The target is a HEAT repeat domain-containing protein from Bacteroidales, possibly a single domain of it.

Target sequence: MIHQLNHRLSQSDIHELCALTQGGRNNSLKEKLYQLTLDDDRRVAVNALWTFTHFATADNEWLYAKHDQLIDRCLKEEDATKLRLMLNLLLRQPYTEEDIRTDFIDYCLMRLTDPKSPCAVRAQCIKLAYEQMKYWPELLNELRQTLEMISCEPLSPGLRSAWRQVMKKV

Starting nanobody, numbered sequentially along the chain: EVQLVESGGGLVQPGGSLRLSCAASGGTISGSLVGWFRQAPGKEREFVAAIFVSDSSTAYADSVKGRFTISADNSKNTAYLQMNSLKPEDTAVYYCAKFDFRGSFDWGQGTLVTVSS

The two are predicted to dock like this:
Amino acid sequence: MIHQLNHRLSQSDIHELCALTQGGRNNSLKEKLYQLTLDDDRRVAVNALWTFTHFATADNEWLYAKHDQLIDRCLKEEDATKLRLMLNLLLRQPYTEEDIRTDFIDYCLMRLTDPKSPCAVRAQCIKLAYEQMKYWPELLNELRQTLEMISCEPLSPGLRSAWRQVMKKV
Amino acid sequence: EVQLVESGGGLVQPGGSLRLSCAASGGTISGSLVGWFRQAPGKEREFVAAIFVSDSSTAYADSVKGRFTISADNSKNTAYLQMNSLKPEDTAVYYCAKFDFRGSFDWGQGTLVTVSS
Repeated sequence: MIHQLNHRLSQSDIHELCALTQGGRNNSLKEKLYQLTLDDDRRVAVNALWTFTHFATADNEWLYAKHDQLIDRCLKEEDATKLRLMLNLLLRQPYTEEDIRTDFIDYCLMRLTDPKSPCAVRAQCIKLAYEQMKYWPELLNELRQTLEMISCEPLSPGLRSAWRQVMKKV
Repeated sequence: EVQLVESGGGLVQPGGSLRLSCAASGGTISGSLVGWFRQAPGKEREFVAAIFVSDSSTAYADSVKGRFTISADNSKNTAYLQMNSLKPEDTAVYYCAKFDFRGSFDWGQGTLVTVSS
């Protein structure tokens, strides 16, 4: 081992690692993998998070119980890679009216308007803001106005794609 | 560099048992995720079983639950797969793999299991 904090597993490695940790009755392994996402060694935490982002839909349902904890972690996370990976996990969660977190909405609005945030994080926050706000017309109006504010920026292709997708819905 | 050597494969009748071993050298299995995969001719490699060696947490493919048991012995630096009630569809080359979440993924070369009358 080899490379420091930026080392990533290959896609083949991630596929095999997902195979080792998934399975309908393998919740003890999933819990251990989740604890590894909190590991002090950044390489361990990043690789564990990256593994979860590749879970099949049926196995990803195990993470639904971690929804609020993942939000709490995102609000305090300073590592850009861990943040991006956790936001990916949150994008794969279902959102109902009861799942609203106003602190997370405020966070997403702050990040999507911050040009210093990585473009991937901004794009994720656009989508997550929508998922949080979609049941309340007054919140959707606020989101539309916020998205209009950033429309004059030279947005990267991925960020512009997320912007367009959500603007169609608000 | 970690090396994994599988052993214990062979020919067995349906309903029989075999115990596979995966001996590690050049590194410890302690703190690792160790797993078994298998590949039948003309098919994709598929997951069989895994163990987190540190706390003995395990996972199994649905097709082998109740019949196969994965275990590890830290003192021998070896993981095991006990295969009971073997069926012809269990015929495959069985591979051991070891993963250290610091980024190391190591594979053995495989051991053949044939289940036939």

All structures and outcomes described here come from computation, and none has been measured in an experiment.

## Variant 1: G35Q

Problem: Binder G35, in CDR1, only grazes target L20. What happens if it becomes glutamine in the starting design, our first template?

Solution: Predicted affinity decreases sharply, and the model cannot place the nanobody reliably. Glycine has no side chain, so a long polar one may have no room beside this leucine.

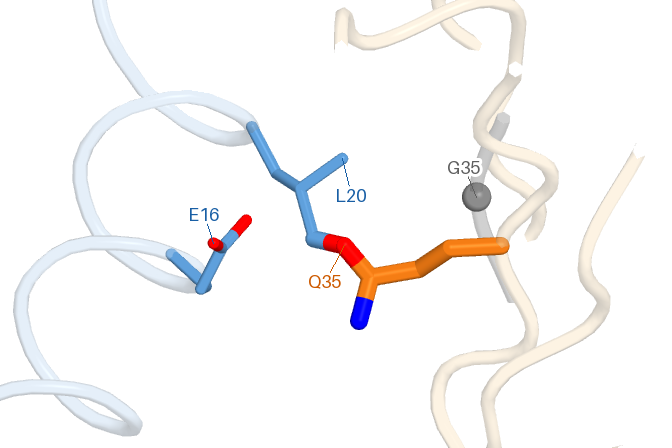
G35Q near target E16 and L20, with the old side chain in gray, the new one in orange and target residues in blue. Here and below, any dashes link polar atoms that lie close in one sampled model; some don't hold up in repeat predictions, and the text doesn't count them.

## Variant 2: F101I and G103D

Problem: In CDR3, binder F101 packs against target L17, L33, L36, V44, N47 and A48, with a backbone hydrogen bond to N47. Binder G103 brushes target H7, L9 and N47. How do F101I and G103D fare together?

Solution: The pair brings a large decrease in predicted affinity and no dependable pose. Isoleucine may underfill the hydrophobic pocket, or aspartate may strain the loop; their effects cannot be separated.

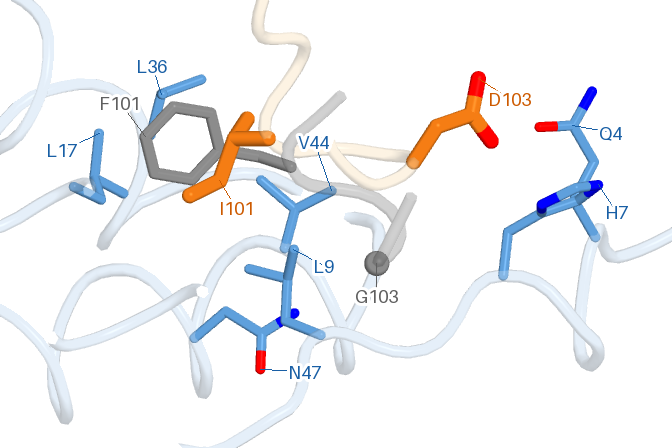
F101I and G103D with target H7, L9, L17, L36, V44 and N47.

## Variant 3: F101Y

Problem: F101Y keeps the binder's ring that sits among target L17, L33, L36 and V44, and adds a hydroxyl. What does that do?

Solution: Predicted affinity decreases greatly, leaving the binding geometry uncertain. The pocket probably fits phenylalanine closely, and a hydroxyl would need both extra space and a hydrogen-bond partner.

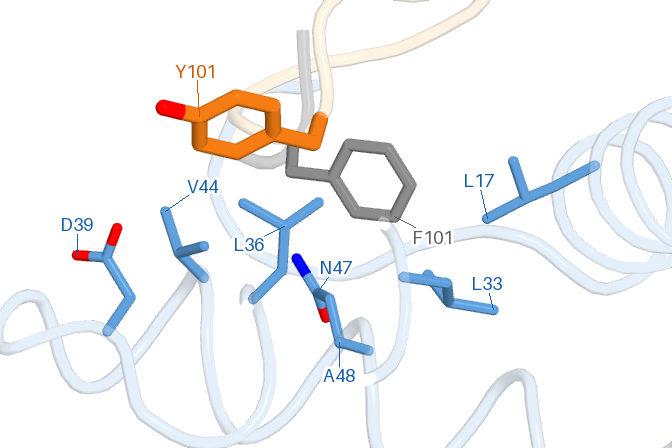
F101Y among target L17, L33, L36, V44, N47 and A48.

## Variant 4: S57G and A59L

Problem: In CDR2, binder S57 rests on target S28 and L29, and binder A59 on target N26 and L29. What follows from S57G with A59L?

Solution: A steep decrease in predicted affinity follows, with no trustworthy model of the complex. Glycine gives up a side chain while leucine may crowd the target, and either could be responsible.

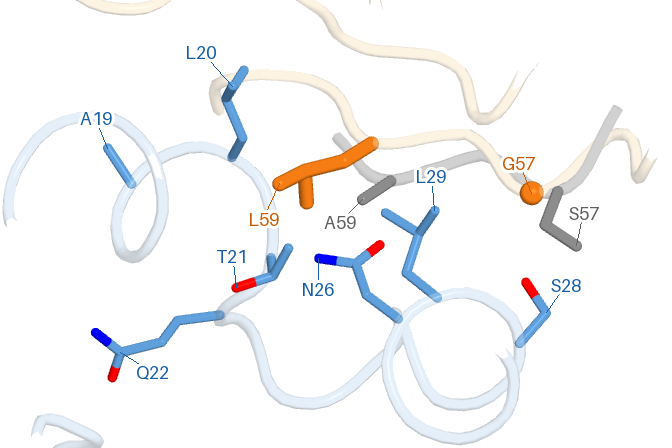
S57G and A59L beside target L20, N26, S28 and L29.

## Variant 5: S104R

Problem: Binder S104, in CDR3, has no consistent contact with the target. Does S104R make a difference?

Solution: Predicted affinity is essentially unchanged, and the template stays. The arginine just reaches target H7. Elsewhere, binder Y60 gains a backbone hydrogen bond to target G24, while binder A59 loses its packing on target N26. Position 104 seems peripheral enough to tolerate a long side chain.

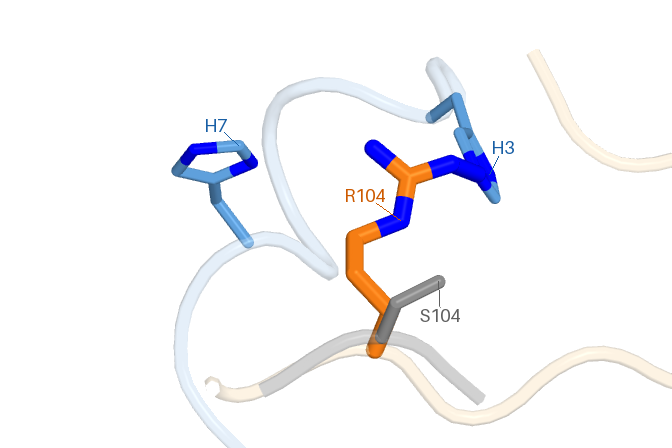
S104R with target H3 and H7.

## Variant 6: G35Y and F101D

Problem: Binder G35 lies at the edge of target L20, and binder F101 fills the pocket around target L36 and V44. What is the effect of G35Y plus F101D?

Solution: Predicted affinity decreases by a wide margin, and no reliable pose emerges. Burying a charge among hydrophobic residues is usually costly, but the tyrosine could also account for the result.

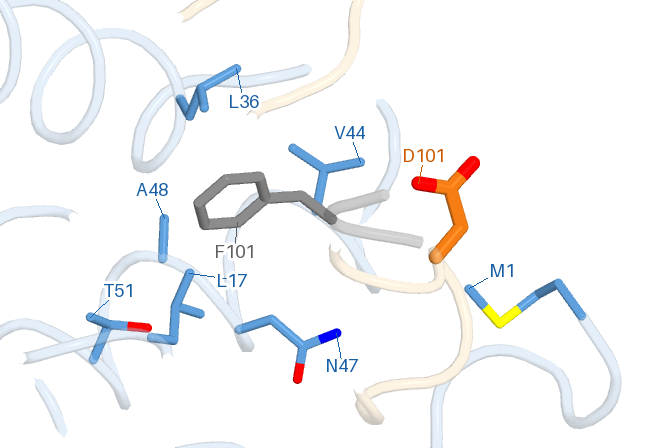
F101D, with the variant overlaid on the template's pose, near target L17, L36, V44, N47 and A48.

## Variant 7: G35Y

Problem: How does G35Y do alone, replacing the binder glycine that skims target L20?

Solution: It is enough for a large decrease in predicted affinity, again without a settled pose. Glutamine and tyrosine differ in chemistry but both add bulk, which suggests that space is the constraint.

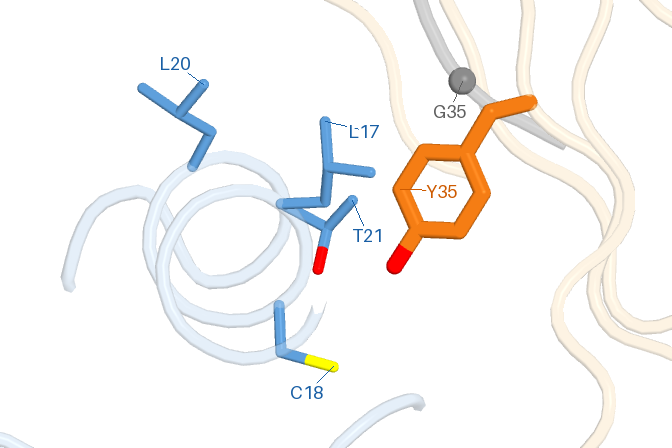
G35Y near target L17, C18, L20 and T21.

## Variant 8: R102Y

Problem: Binder R102, in CDR3, packs against target R43, bringing like charges close. What does the uncharged tyrosine of R102Y do?

Solution: Predicted affinity decreases heavily, and the nanobody's placement becomes unclear. Relieving charge repulsion would be expected to help, so the contacts do not explain this result.

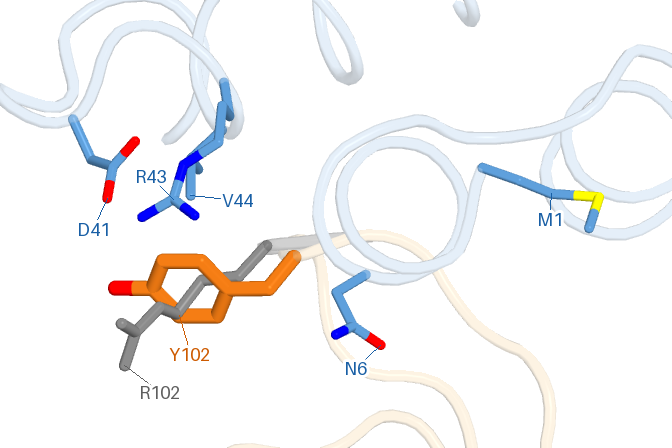
R102Y beside target D41, R43 and V44.

## Variant 9: S54Q

Problem: Binder S54, in CDR2, makes only a glancing contact with target K32. What comes of lengthening it with S54Q?

Solution: Predicted affinity decreases, and the model gives no firm pose. So light a contact offers little explanation, though the small serine may suit the loop's shape.

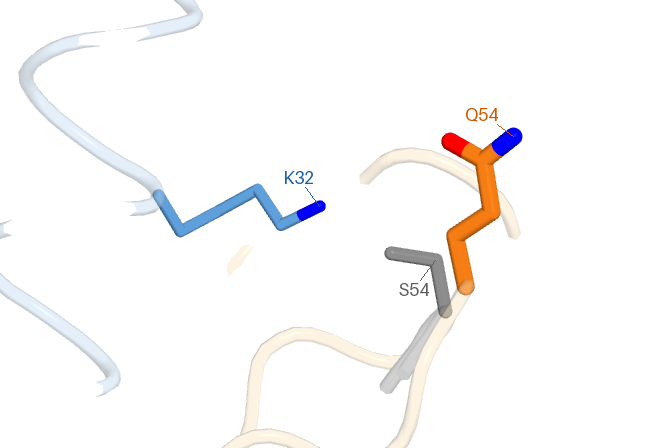
S54Q next to target K32.

## Variant 10: F52D and A59T

Problem: In CDR2, binder F52 covers target L29, K32 and L36, while binder A59 meets target N26 and L29. How does the design respond to F52D with A59T?

Solution: There is a decrease in predicted affinity, and the pose is uncertain. Aspartate could pair with the lysine but cannot replace a ring lying on leucines. That is a plausible cause, although the threonine may contribute.

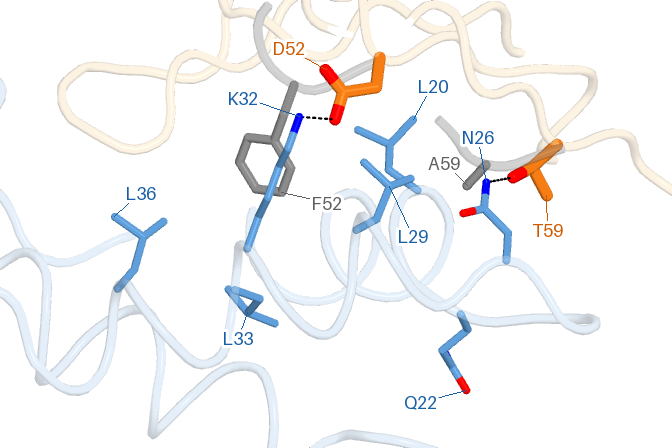
F52D and A59T with target N26, L29, K32, L33 and L36.

## Variant 11: T58I and F105Y

Problem: Binder T58, in CDR2, lightly touches target N26, S28 and L29. Binder F105, in CDR3, lies along a target helix at D13, E16, L17 and L20. What do T58I and F105Y do?

Solution: Together they decrease predicted affinity substantially and yield no credible pose. The hydroxyl may fit poorly against the helix, or isoleucine may disturb CDR2.

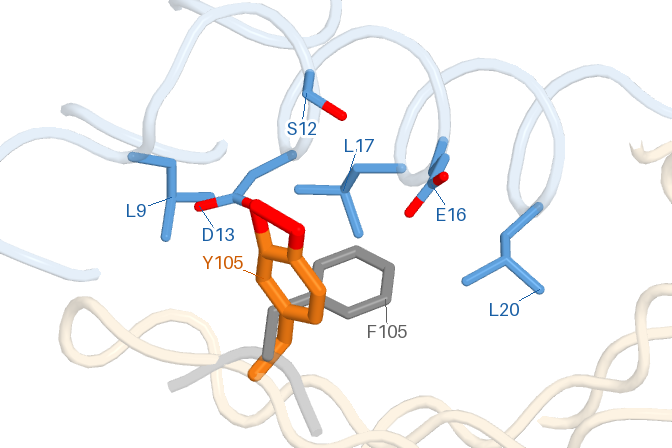
F105Y against target D13, E16, L17 and L20.

## Variant 12: G31R

Problem: Binder G31, in CDR1, makes no lasting contact with the target. What happens with G31R?

Solution: Predicted affinity increases greatly, and this variant becomes the template. The arginine has no lasting target contact either, but binder D55 now packs on target K32. The effect is presumably indirect, perhaps through the shape of CDR1 and neighboring CDR2, and the contacts leave its size unexplained.

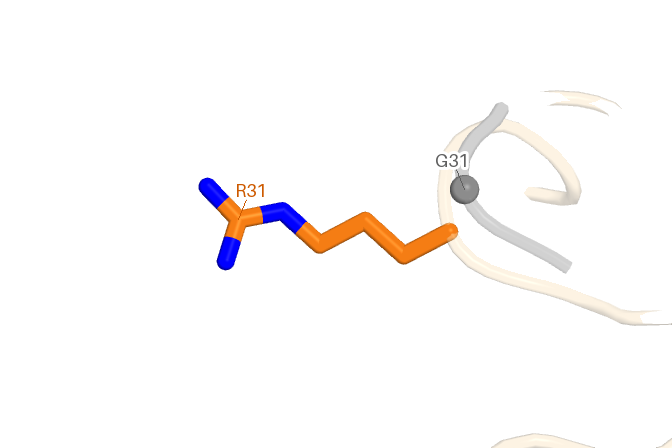
G31R, with no target residue close enough to be drawn.

## Variant 13: S57T and T58A

Problem: In the template carrying G31R, binder S57 packs on target S28, and binder T58 skims target N26, S28 and L29. What results from S57T with T58A?

Solution: Predicted affinity increases, and both changes are carried forward. Binder T57 reaches target L29 as well as S28, while A58 keeps the same faint contacts. The added methyl at 57 may help cover the leucine, but neither change is tested alone. The gain comes despite binder R45 losing its salt bridge to target E16, and binder F101 its packing on target L17.

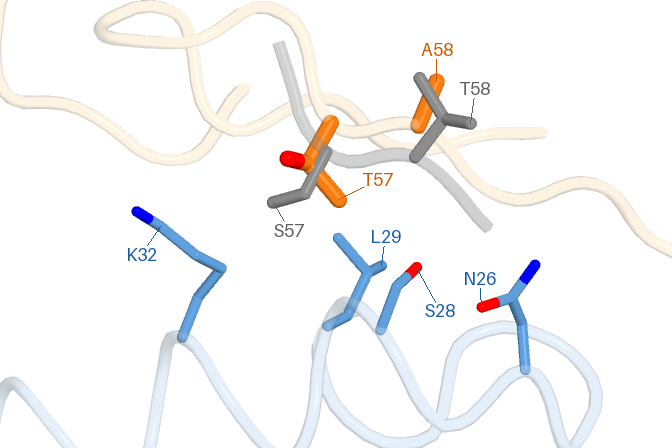
S57T and T58A near target N26, S28, L29 and K32.

## Variant 14: F99V

Problem: Binder F99, in CDR3, packs against target L9 and L17. How does the smaller side chain of F99V fare?

Solution: An increase in predicted affinity takes F99V into the template. Valine still touches both leucines, binder F101 now packs on them too, and binder R45 regains its salt bridge to target E16. The smaller hydrophobic residue probably lets the neighboring ring settle more fully.

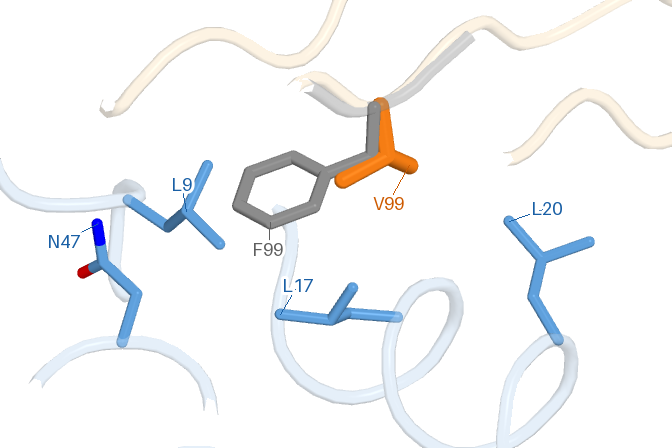
F99V with target L9, L17, L20 and N47.

## Variant 15: F52I and F105Y

Problem: Binder F52 lies over target L29, K32 and L36, and binder F105 over target D13, E16, L17 and L20. What happens when the updated template receives F52I and F105Y?

Solution: Predicted affinity decreases drastically, with no well-defined pose. Isoleucine may cover less surface than the ring. F105Y now appears in two poorly predicted pairs, which casts suspicion on it without isolating it.

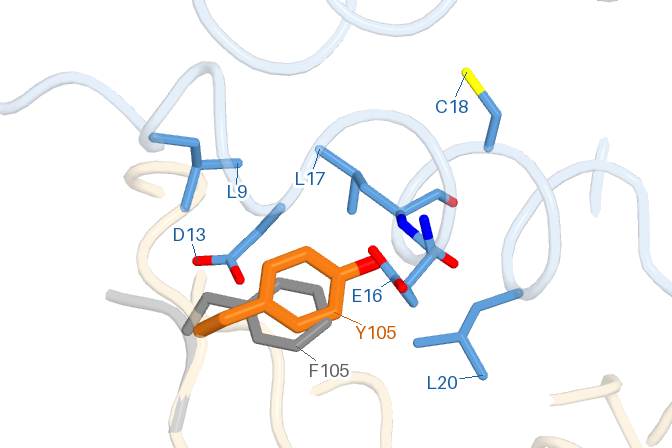
F105Y, with the variant overlaid on the template's pose, near target L9, D13, E16, L17 and L20.

## Variant 16: R102T and F105T

Problem: Binder R102 sits against target R43, and binder F105 spans the target helix from D13 to L20. What if R102T and F105T put threonine at both?

Solution: The decrease in predicted affinity is large. Binder T102 still packs on target R43. Binder T105 touches and hydrogen-bonds to target D13, but lacks the ring's contacts with E16, L17 and L20. In the framework, binder F37 loses target E16, and binder F47 loses target A19 and G23. The new hydrogen bonds likely cannot repay the lost packing, though R102T may share the cost.

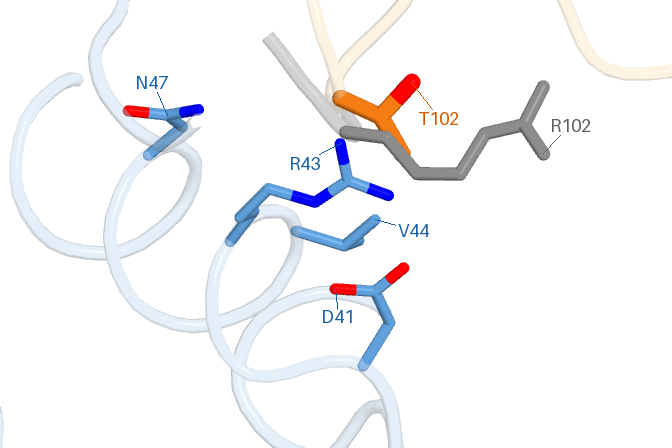
R102T beside target D41, R43, V44 and N47.

## Variant 17: R102Y

Problem: Binder R102 still lies close to the like-charged target R43. How does R102Y fare in the present template?

Solution: Predicted affinity decreases, so the template is kept. Tyrosine packs on target D41, R43 and V44. Binder A58 gains a backbone hydrogen bond to target N26 and binder D62 a salt bridge to target R25, while binder F47 loses target G24. These mostly added contacts do not explain the decrease, a reminder that more contacts need not mean stronger predicted binding.

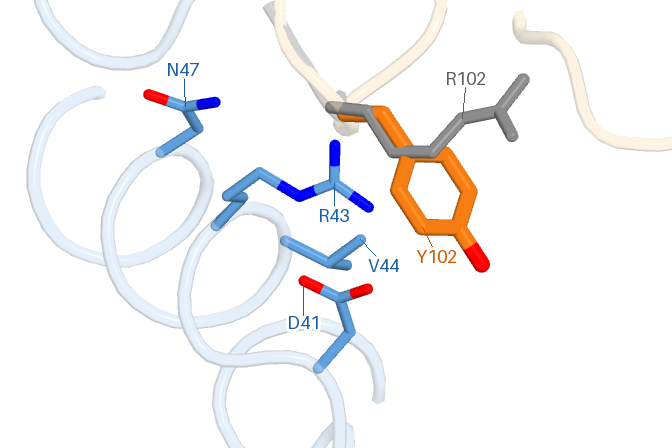
R102Y with target D41, R43, V44 and N47.

## What the target wants

The best design carries G31R, S57T, T58A and F99V. Its predicted affinity is far above that of the start, and its interface is modelled with confidence.

Final sequence: EVQLVESGGGLVQPGGSLRLSCAASGGTISRSLVGWFRQAPGKEREFVAAIFVSDSTAAYADSVKGRFTISADNSKNTAYLQMNSLKPEDTAVYYCAKVDFRGSFDWGQGTLVTVSS

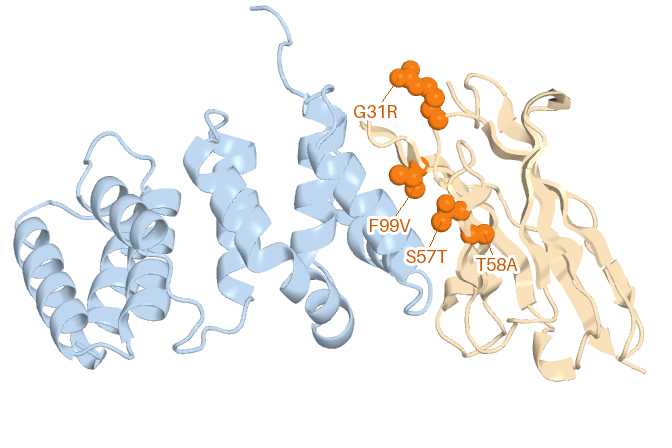
The final complex, with the target in pale blue, the binder in pale orange and side chains that differ from the start as orange spheres.

The predictions favor a largely hydrophobic interface on the target's leucine-rich helices. Binder F101 fills the pocket formed by target L9, L17, L33, L36, V44, N47 and A48, where even tyrosine is disfavored. Beside it, position 99 does better with valine than with phenylalanine. Binder L33, F37, F47 and F105 surround target L20, and binder F52 covers target L29, K32 and L36. The rings at 52 and 105 look worth keeping, although they are only ever replaced alongside another change.

Polar contacts complete the modelled interface: binder R45 and D55 form salt bridges with target E16 and K32, and binder W107 hydrogen-bonds to target D13. Near target S28 and L29, the predictions favor the compact binder set of T57, A58 and A59. They also favor arginine at binder position 31, despite its lack of steady target contact.

The changes to avoid, by these predictions, are added bulk at binder G35, glutamine at binder S54, and polar replacements for the phenylalanines at 52, 101 and 105. Binder R102 is also best left in place, since every variant that replaces it has lower predicted affinity, even though it sits beside a target arginine.